Substitutions in a minibinder against a bacterial pyrophosphokinase

The target was 2-amino-4-hydroxy-6-hydroxymethyldihydropteridine pyrophosphokinase, a bacterial enzyme of folate synthesis. The site took in both ends of its chain, along with neighboring helix, strand and loop segments. Every structure and binding effect described here was predicted by computer, and none was measured.

Target sequence: MNNTFITLGSNIEPRSQYLQQALQKLVDYGVIKKIAPLYESLPYGNTKQPAFLNSAVQFLTPLQPRKLLQALKKIEQEIGRQKSERWGPREIDLDIIFYEQVRMETPELVIPHPDYQNRRFVLQPLCDIDPEFHPPGSQLTISQLLIKCPDNNPLTLMENEWYAHDITI

Starting binder sequence: SKLTPEEEAERKELIAKIEKLLDELKEKGMSEEELLKILKEAYKIAGNIDKLKKLYEKVKSMV

Predicted starting complex, target first:
């Protein structure tokens, strides 16, 4: 089994429902070990986009990195693709942040996820899950990286247990 | 969710043992599809220690 850390994000209502649907679909591809609290973050820059809801999971899977990416893309399409409905796109972002101690860079997949060290909405949920984890190529833990994180974008704790308790093991 | 602390610890230990056996089966060439099927069964029955014990012994015999 491969230990992975995946972030989830949504900024199109109903944000929380999309995140919960993503958790339910993830269990088709592995096991959710831990789920971070739900946070709200503002979009970067001066955009007028709605605020994001963000979280992260520790996810165990037999899938190799490229197959895991394909599974996540399929989940994103299933949640945001309701073609029979005319009410616009439904956005869910699922990103592989870490996959074991793998370091890889291809046109379609970069692990660790680029710039994770500079994103408080990534580091905070990961710190809640495993504060003592050492990312590939890092001498610092997630908690130490969070302390050093230069991102001052506001991050608000919305809900600690926003998911069904039986979704984890 | 009414498991005692001791029962909860036993459940977690059984799940961890099954996951380790799946790693061995993966190294021996078991397909990702078959590994995932066993993993999903383990989590489907995770609330029942007796079923988990039976699954553990079944998976152990495959190694």
């Amino acid at each position: 089994m491969n230990n992975t850390f995946i972030t989830l994000g949504s900024n199109i209502e109903p944000r929380s429902q999309y995140l919960q649907q993503a958790l339910q679909k993830l269990v088709d591809y592995g096991v959710i070990k831990k789920i971070a609290p739900l946070y709200e973050s503002l979009p970067y820059g001066n955009t007028k986009q709605p605020a994001f809801l963000n979280s992260a999971v520790q996810f165990l899977t037999p899938l190799q990195p490229r197959k895991l990416l394909q599974a996540l893309k399929k989940i994103e399409q299933e949640i945001g693709r309701q073609k029979s409905e005319r009410w616009g796109p439904r956005e869910i972002d699922l990103d592989i942040i870490f996959y074991e101690q793998v370091r890889m860079e291809t046109p379609e997949l970069v692990i660790p996820h680029p710039d994770y060290q500079n994103r408080r909405f990534v580091l905070q949920p990961l710190c809640d899950i495993d504060p003592e984890f050492h990312p590939p190529g890092s001498q610092l833990t997630i908690s130490q990286l969070l302390i050093k994180c230069p991102d001052n974008n506001p991050l608000t704790l919305m809900e600690n247990e926003w998911y069904a308790h039986d979704i984890t093991i | 969710s009414k498991l005692t602390p001791e029962e909860e610890a036993e459940r977690k230990e059984l799940i961890a043992k099954i996951e380790k056996l799946l790693d061995e089966l993966k190294e021996k060439g078991m397909s990702e599809e078959e590994l995932l099927k066993i993993l999903k069964e383990a989590y489907k029955i995770a609330g029942n220690i007796d079923k988990l014990k039976k699954l553990y012994e079944k998976v152990k015999s495959m190694v």

The 63-residue starting binder could not be placed on the target with confidence. Each mutant was made from the best design so far and compared with it.

The first mutant was E19D/E32M, which shortened an acid in the binder's helix 1 and replaced one in helix 2 with a nonpolar residue. Neither glutamate had contacts that could be assigned. The mutant ranked about level with the start and was not kept. Its placement was just as uncertain, so it said little about either position.

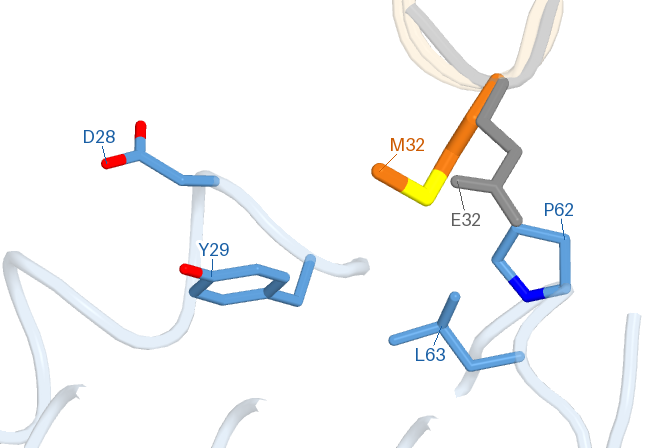
E32M near target D28, Y29, P62 and L63, with the old binder laid onto the new pose; in the close-ups, old side chains are gray, new ones orange and target residues blue. The close-ups each come from a single predicted structure, whose polar contacts are dashed; only those that persist from model to model count as bonds in the text.

K26M replaced a helix 1 lysine, also without a known partner. This mutant was a far better predicted binder and became the best design so far. The binder now took up a defined pose, with M26 against the target's M1 and P62. Methionine offers much of lysine's reach without the charge, which probably suited these nonpolar neighbors.

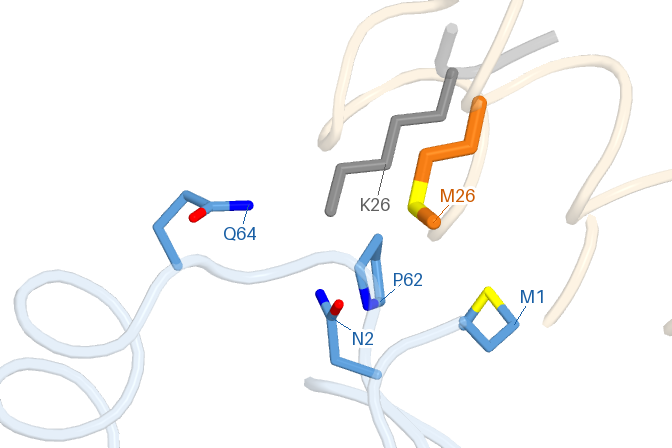
K26M with target M1, N2, P62 and Q64.

I15F/L22Y put aromatic rings at two helix 1 positions, where I15 had rested on the target's terminal I169 and L22 had grazed its M1. The pair ranked far lower. No reliable pose remained. One or both rings may have been too bulky, but their effects could not be separated.

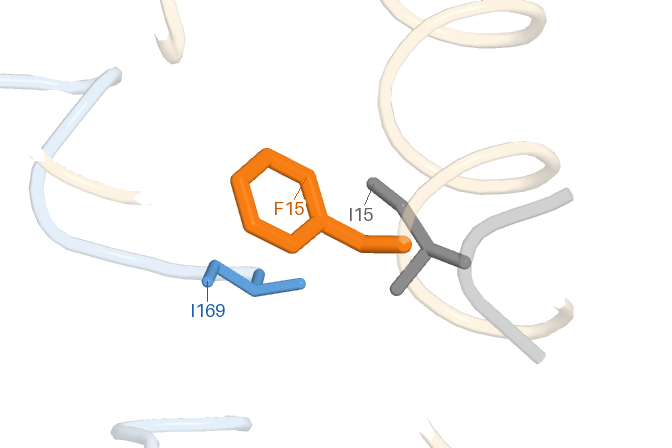
I15F with target I169.

A46F enlarged a binder loop residue that had only brushed the target's I169. The calculation disfavored it. The phenylalanine did lie against target D166 and I169, so added contact was not enough. A nonpolar ring beside an aspartate may have been a poor match.

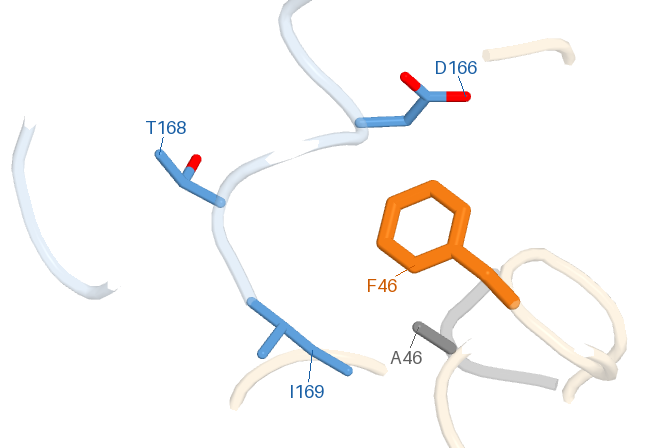
A46F with target D166, T168 and I169.

E32W replaced a helix 2 glutamate that lay against the target's P62, L63 and K67, hydrogen-bonded to the backbone of Q64 and formed a salt bridge with K67. The mutant was inferior by the score. Tryptophan sat on target Y29, P62 and L63 but made neither polar interaction, and the pose shifted. Binder L22, L36 and L39 gained contacts with target M1, G30 and L60, respectively, while binder I15, M26 and K40 lost theirs with I169, M1 and D28. The glutamate's polar interactions had probably helped hold the binder in position.

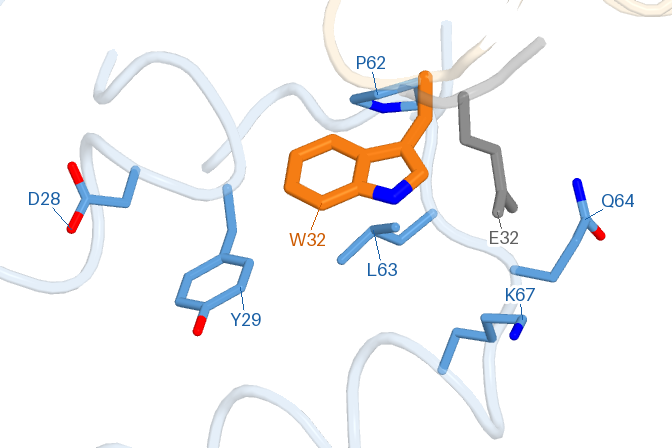
E32W with target D28, Y29, P62, L63, Q64 and K67.

In A16I/E19H, both in helix 1, the alanine had no lasting target contact and the glutamate had formed a salt bridge with target K33. Together the substitutions were expected to hurt binding. I16 still had no stable partner, and H19 leaned on target V31 without the salt bridge, although binder K40 gained one with target D28. Losing the charge pair with K33 was a plausible cause, but A16I could also have contributed.

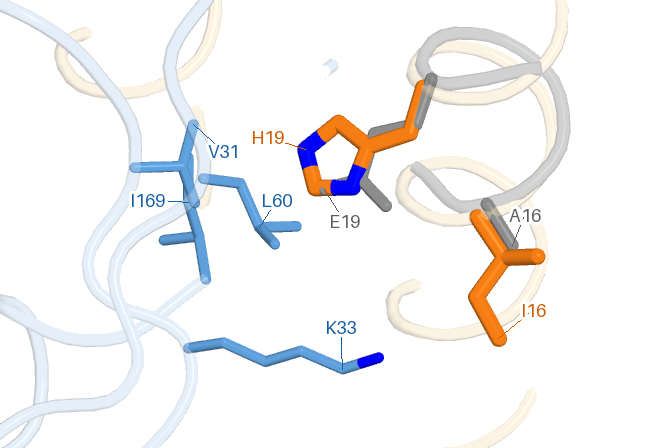
E19H and A16I with target V31, K33, L60 and I169.

L39K introduced a charge where a helix 2 leucine had nestled against the target's M1 and V31. It was a far poorer predicted binder. The model no longer settled on a pose, probably because lysine's charged tip would have to shed water against a nonpolar surface with no compensating partner.

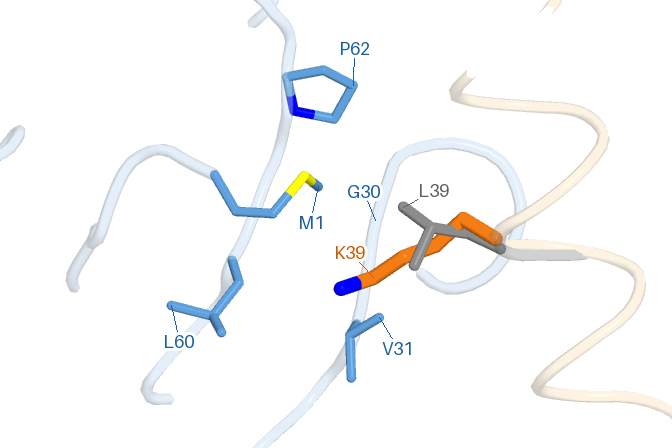
L39K, laid onto the earlier design's pose, with target M1, G30, V31, L60 and P62.

D23P replaced a helix 1 aspartate that touched the target's M1 and hydrogen-bonded to its backbone. The calculation strongly disfavored the substitution, and the binder's placement became uncertain. Proline cannot make that side-chain hydrogen bond, and it lacks the backbone NH that a helix relies on, so it may have disturbed both the contact and the helix.

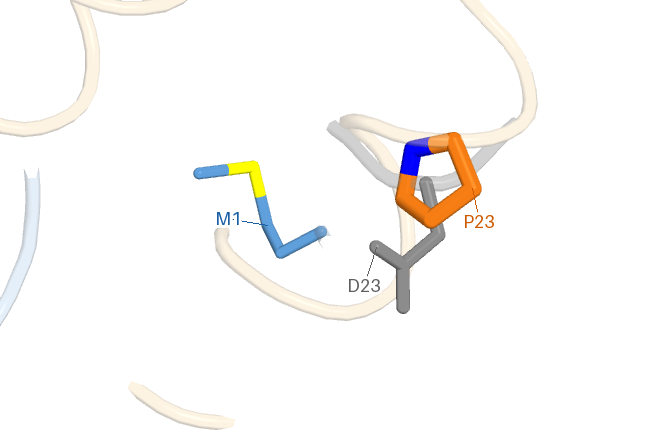
D23P, laid onto the earlier design's pose, with target M1.

K40R/Y43H altered two helix 2 residues. K40 had lain against the target's D28. Y43 had covered target V27, V31 and I169 and hydrogen-bonded to the backbone at I32 and I167. The mutant ranked far higher and became the best design so far, carrying K26M with it. R40 stayed against D28 and added a hydrogen bond to its backbone. H43 kept the V27 and I169 contacts and the bond to I167, giving up V31 and I32. Binder E19 also reached target M1, and binder L39 reached P62. Arginine's extra hydrogen-bond donors and histidine's smaller ring may have allowed a closer fit, but neither substitution was tested alone.

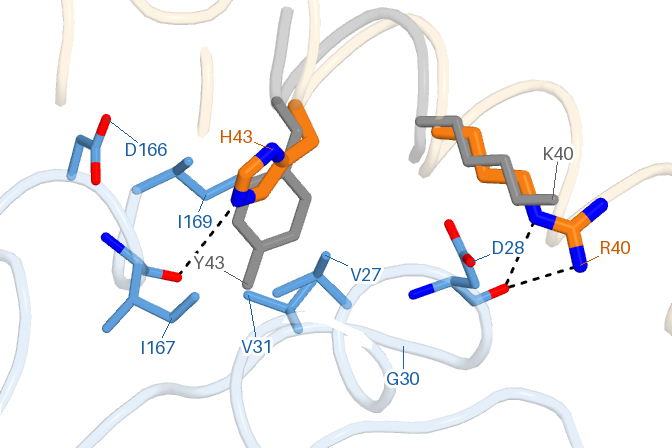
Y43H and K40R with target V27, D28, G30, V31, D166, I167 and I169.

D23N/R40K made conservative substitutions at two residues that hydrogen-bonded to the target backbone, D23 at M1 and R40 at D28. The result was a poorer predicted binder. N23 kept its bond and also packed against M1, while K40 traded the backbone bond for a salt bridge with D28. Binder H43 picked up a packing contact with target I167, and binder E19 lost touch with M1. Arginine's backbone bond may have been worth more than the salt bridge, though removing the charge at position 23 could also have mattered.

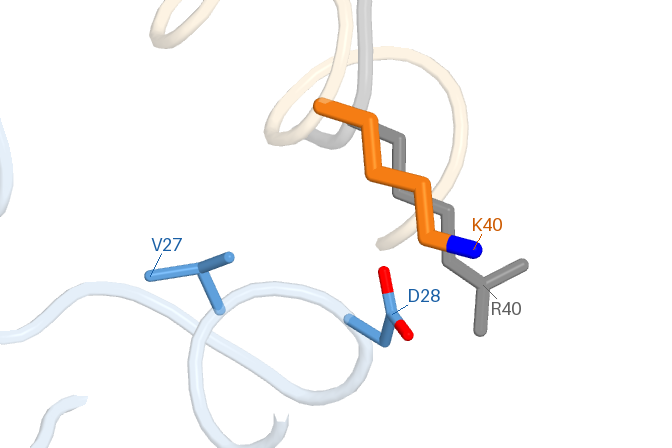
R40K with target V27 and D28.

L39E placed an acid at the leucine that now contacted the target's M1, V31 and P62. This mutant was greatly inferior by the score and had no dependable pose. Since charges of both signs had fared badly here, the position most likely needed a nonpolar side chain.

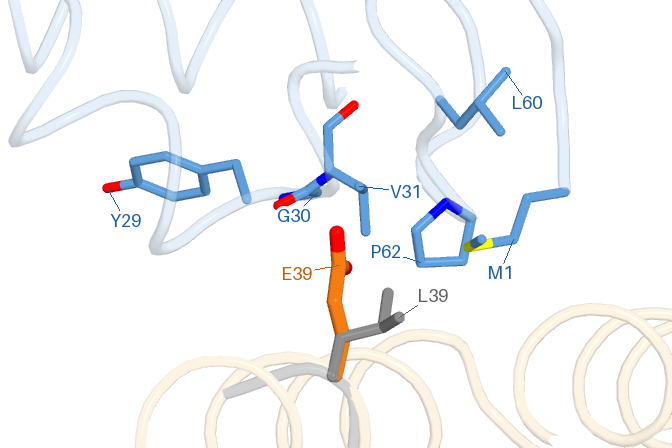
L39E, laid onto the earlier design's pose, with target M1, Y29, G30, V31, L60 and P62.

R11P replaced a helix 1 arginine that only skimmed the target's I169. It ranked lower. P11 made no persistent contact with the target. So marginal a contact hardly explained the drop, and strain from a proline within the helix seemed more likely.

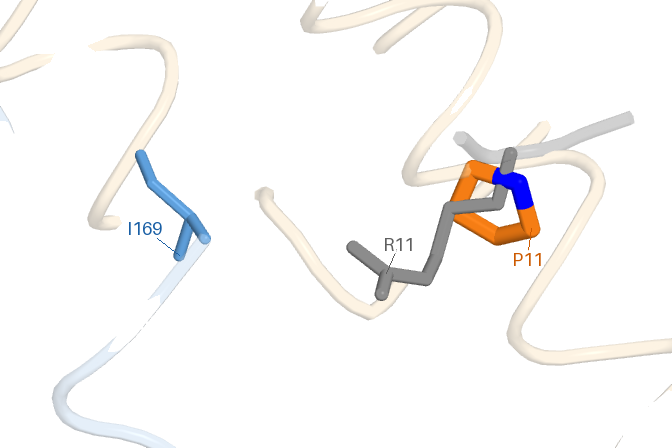
R11P with target I169.

E19R reversed the charge of the glutamate that touched the target's M1 and paired with K33. The substitution was expected to hurt. R19 lay on target V31 and I169 and hydrogen-bonded to the I169 backbone, but it brought a positive charge close to K33. Binder H43 exchanged its backbone bond to target I167 for bonds to V27 and G30, and binder A46 lost its contact with I169. As with H19, new packing did not appear to repay the lost salt bridge, and here repulsion probably added to the cost.

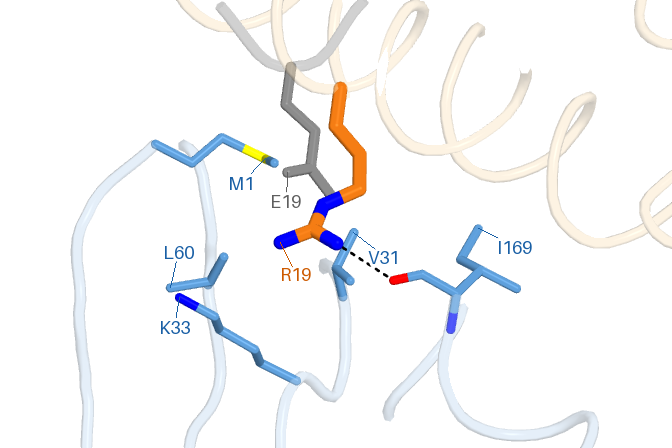
E19R with target M1, V31, K33, L60 and I169.

E32K/R40H changed two polar residues of helix 2. E32 had contacted the target's L63, the Q64 backbone and, through its salt bridge, K67, while R40 had bonded to the D28 backbone. The mutant ranked far lower. K32 lay on P62 and L63 with its charge near that of K67, and the shorter H40 scarcely reached target V27 and D28. Binder E19, L36 and L39 lost contacts with target M1, L63 and P62, respectively, though H43 gained one with I167. Either the repulsion or the lost hydrogen bonds could have been responsible.

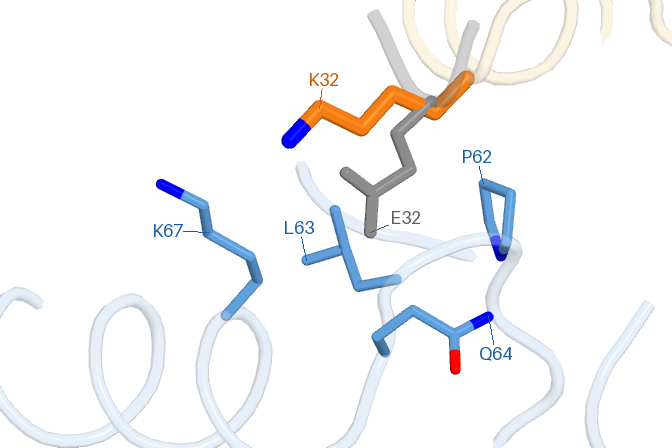
E32K with target P62, L63, Q64 and K67.

D23N/L36F combined the amide at position 23, where aspartate bonded to the target's M1 backbone, with a ring in place of a helix 2 leucine that sat against target Y29, P62 and L63. It was strongly disfavored by the calculation. No convincing pose emerged. An earlier mutant containing D23N had kept its pose, which suggested crowding by F36, although that substitution was never isolated.

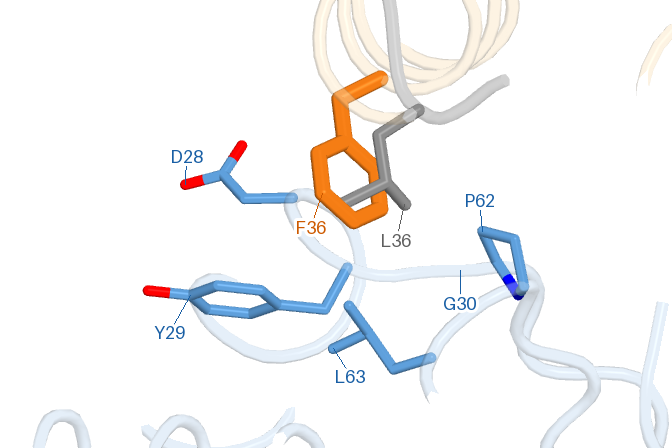
L36F, laid onto the earlier design's pose, with target D28, Y29, G30, P62 and L63.

E34K/K37E swapped the charges of two helix 2 residues, neither in regular contact with the target. Predicted binding was essentially unchanged, and the swap was not kept. The new side chains also stayed clear of the target, and the net charge was the same, which probably explained the indifference.

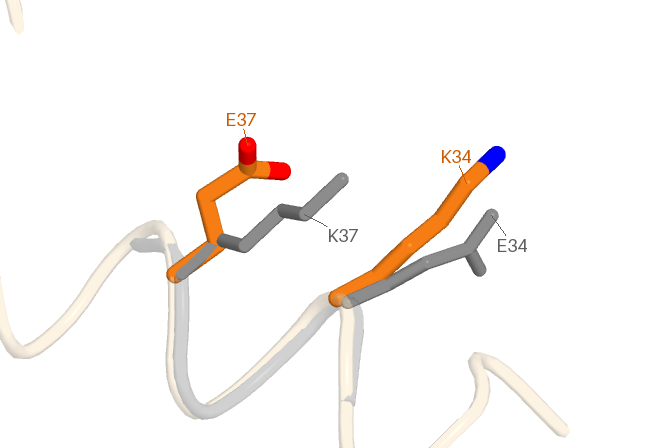
E34K and K37E, with no target residue close enough to be drawn.

E32R/L35H replaced the glutamate that engaged the target's L63, Q64 and K67, together with a helix 2 leucine resting on target P62. The pair was expected to hurt binding greatly. The pose became indeterminate, leaving no new contacts to inspect. Arginine would have faced the like charge of K67, and histidine would have put a polar ring on a nonpolar patch; either might have caused the drop.

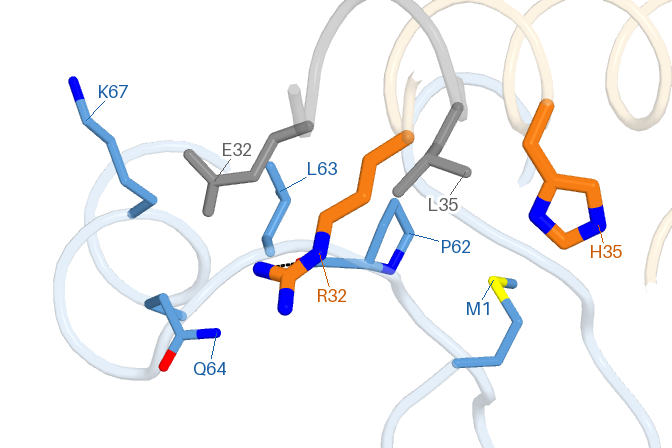
E32R and L35H with target M1, P62, L63, Q64 and K67.

The best design overall was K26M/K40R/Y43H, a far better predicted binder than the start, with a confidently modelled interface.

Final binder sequence: SKLTPEEEAERKELIAKIEKLLDELMEKGMSEEELLKILREAHKIAGNIDKLKKLYEKVKSMV

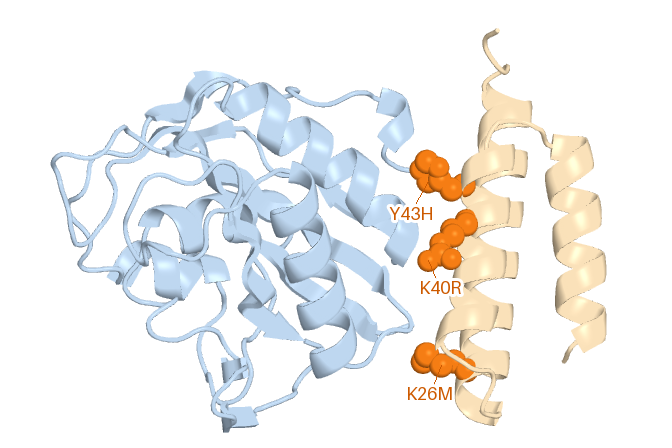
The whole final complex, with the target in pale blue, the binder in pale orange and the side chains that differ from the start as orange spheres.

The predictions favored flexible nonpolar side chains over the target's M1, Y29, V31, P62 and L63, supplied by binder M26, L35, L36 and L39. The evidence was clearest for methionine at 26 and for keeping charge out of 39. Binder I15 and the small A46 covered the target's I169. Around this core, the calculation favored acids facing the target's lysines, E19 toward K33 and E32 toward K67. It also favored a set of hydrogen bonds to the target backbone, from binder D23 to M1, E32 to Q64, R40 to D28 and H43 to I167, with R40 and H43 supported as a pair.

The predictions argued against positive charges near target K33 or K67, prolines within helix 1, and bulky rings at binder positions 32 and 46. Rings at 15, 22 and 36 and histidine at 35 were also suspect, though seen only in double mutants. Positions 34 and 37 tolerated a charge swap. On this target, extra contacts did not by themselves improve predicted binding, particularly when they replaced a matched charge or a backbone hydrogen bond.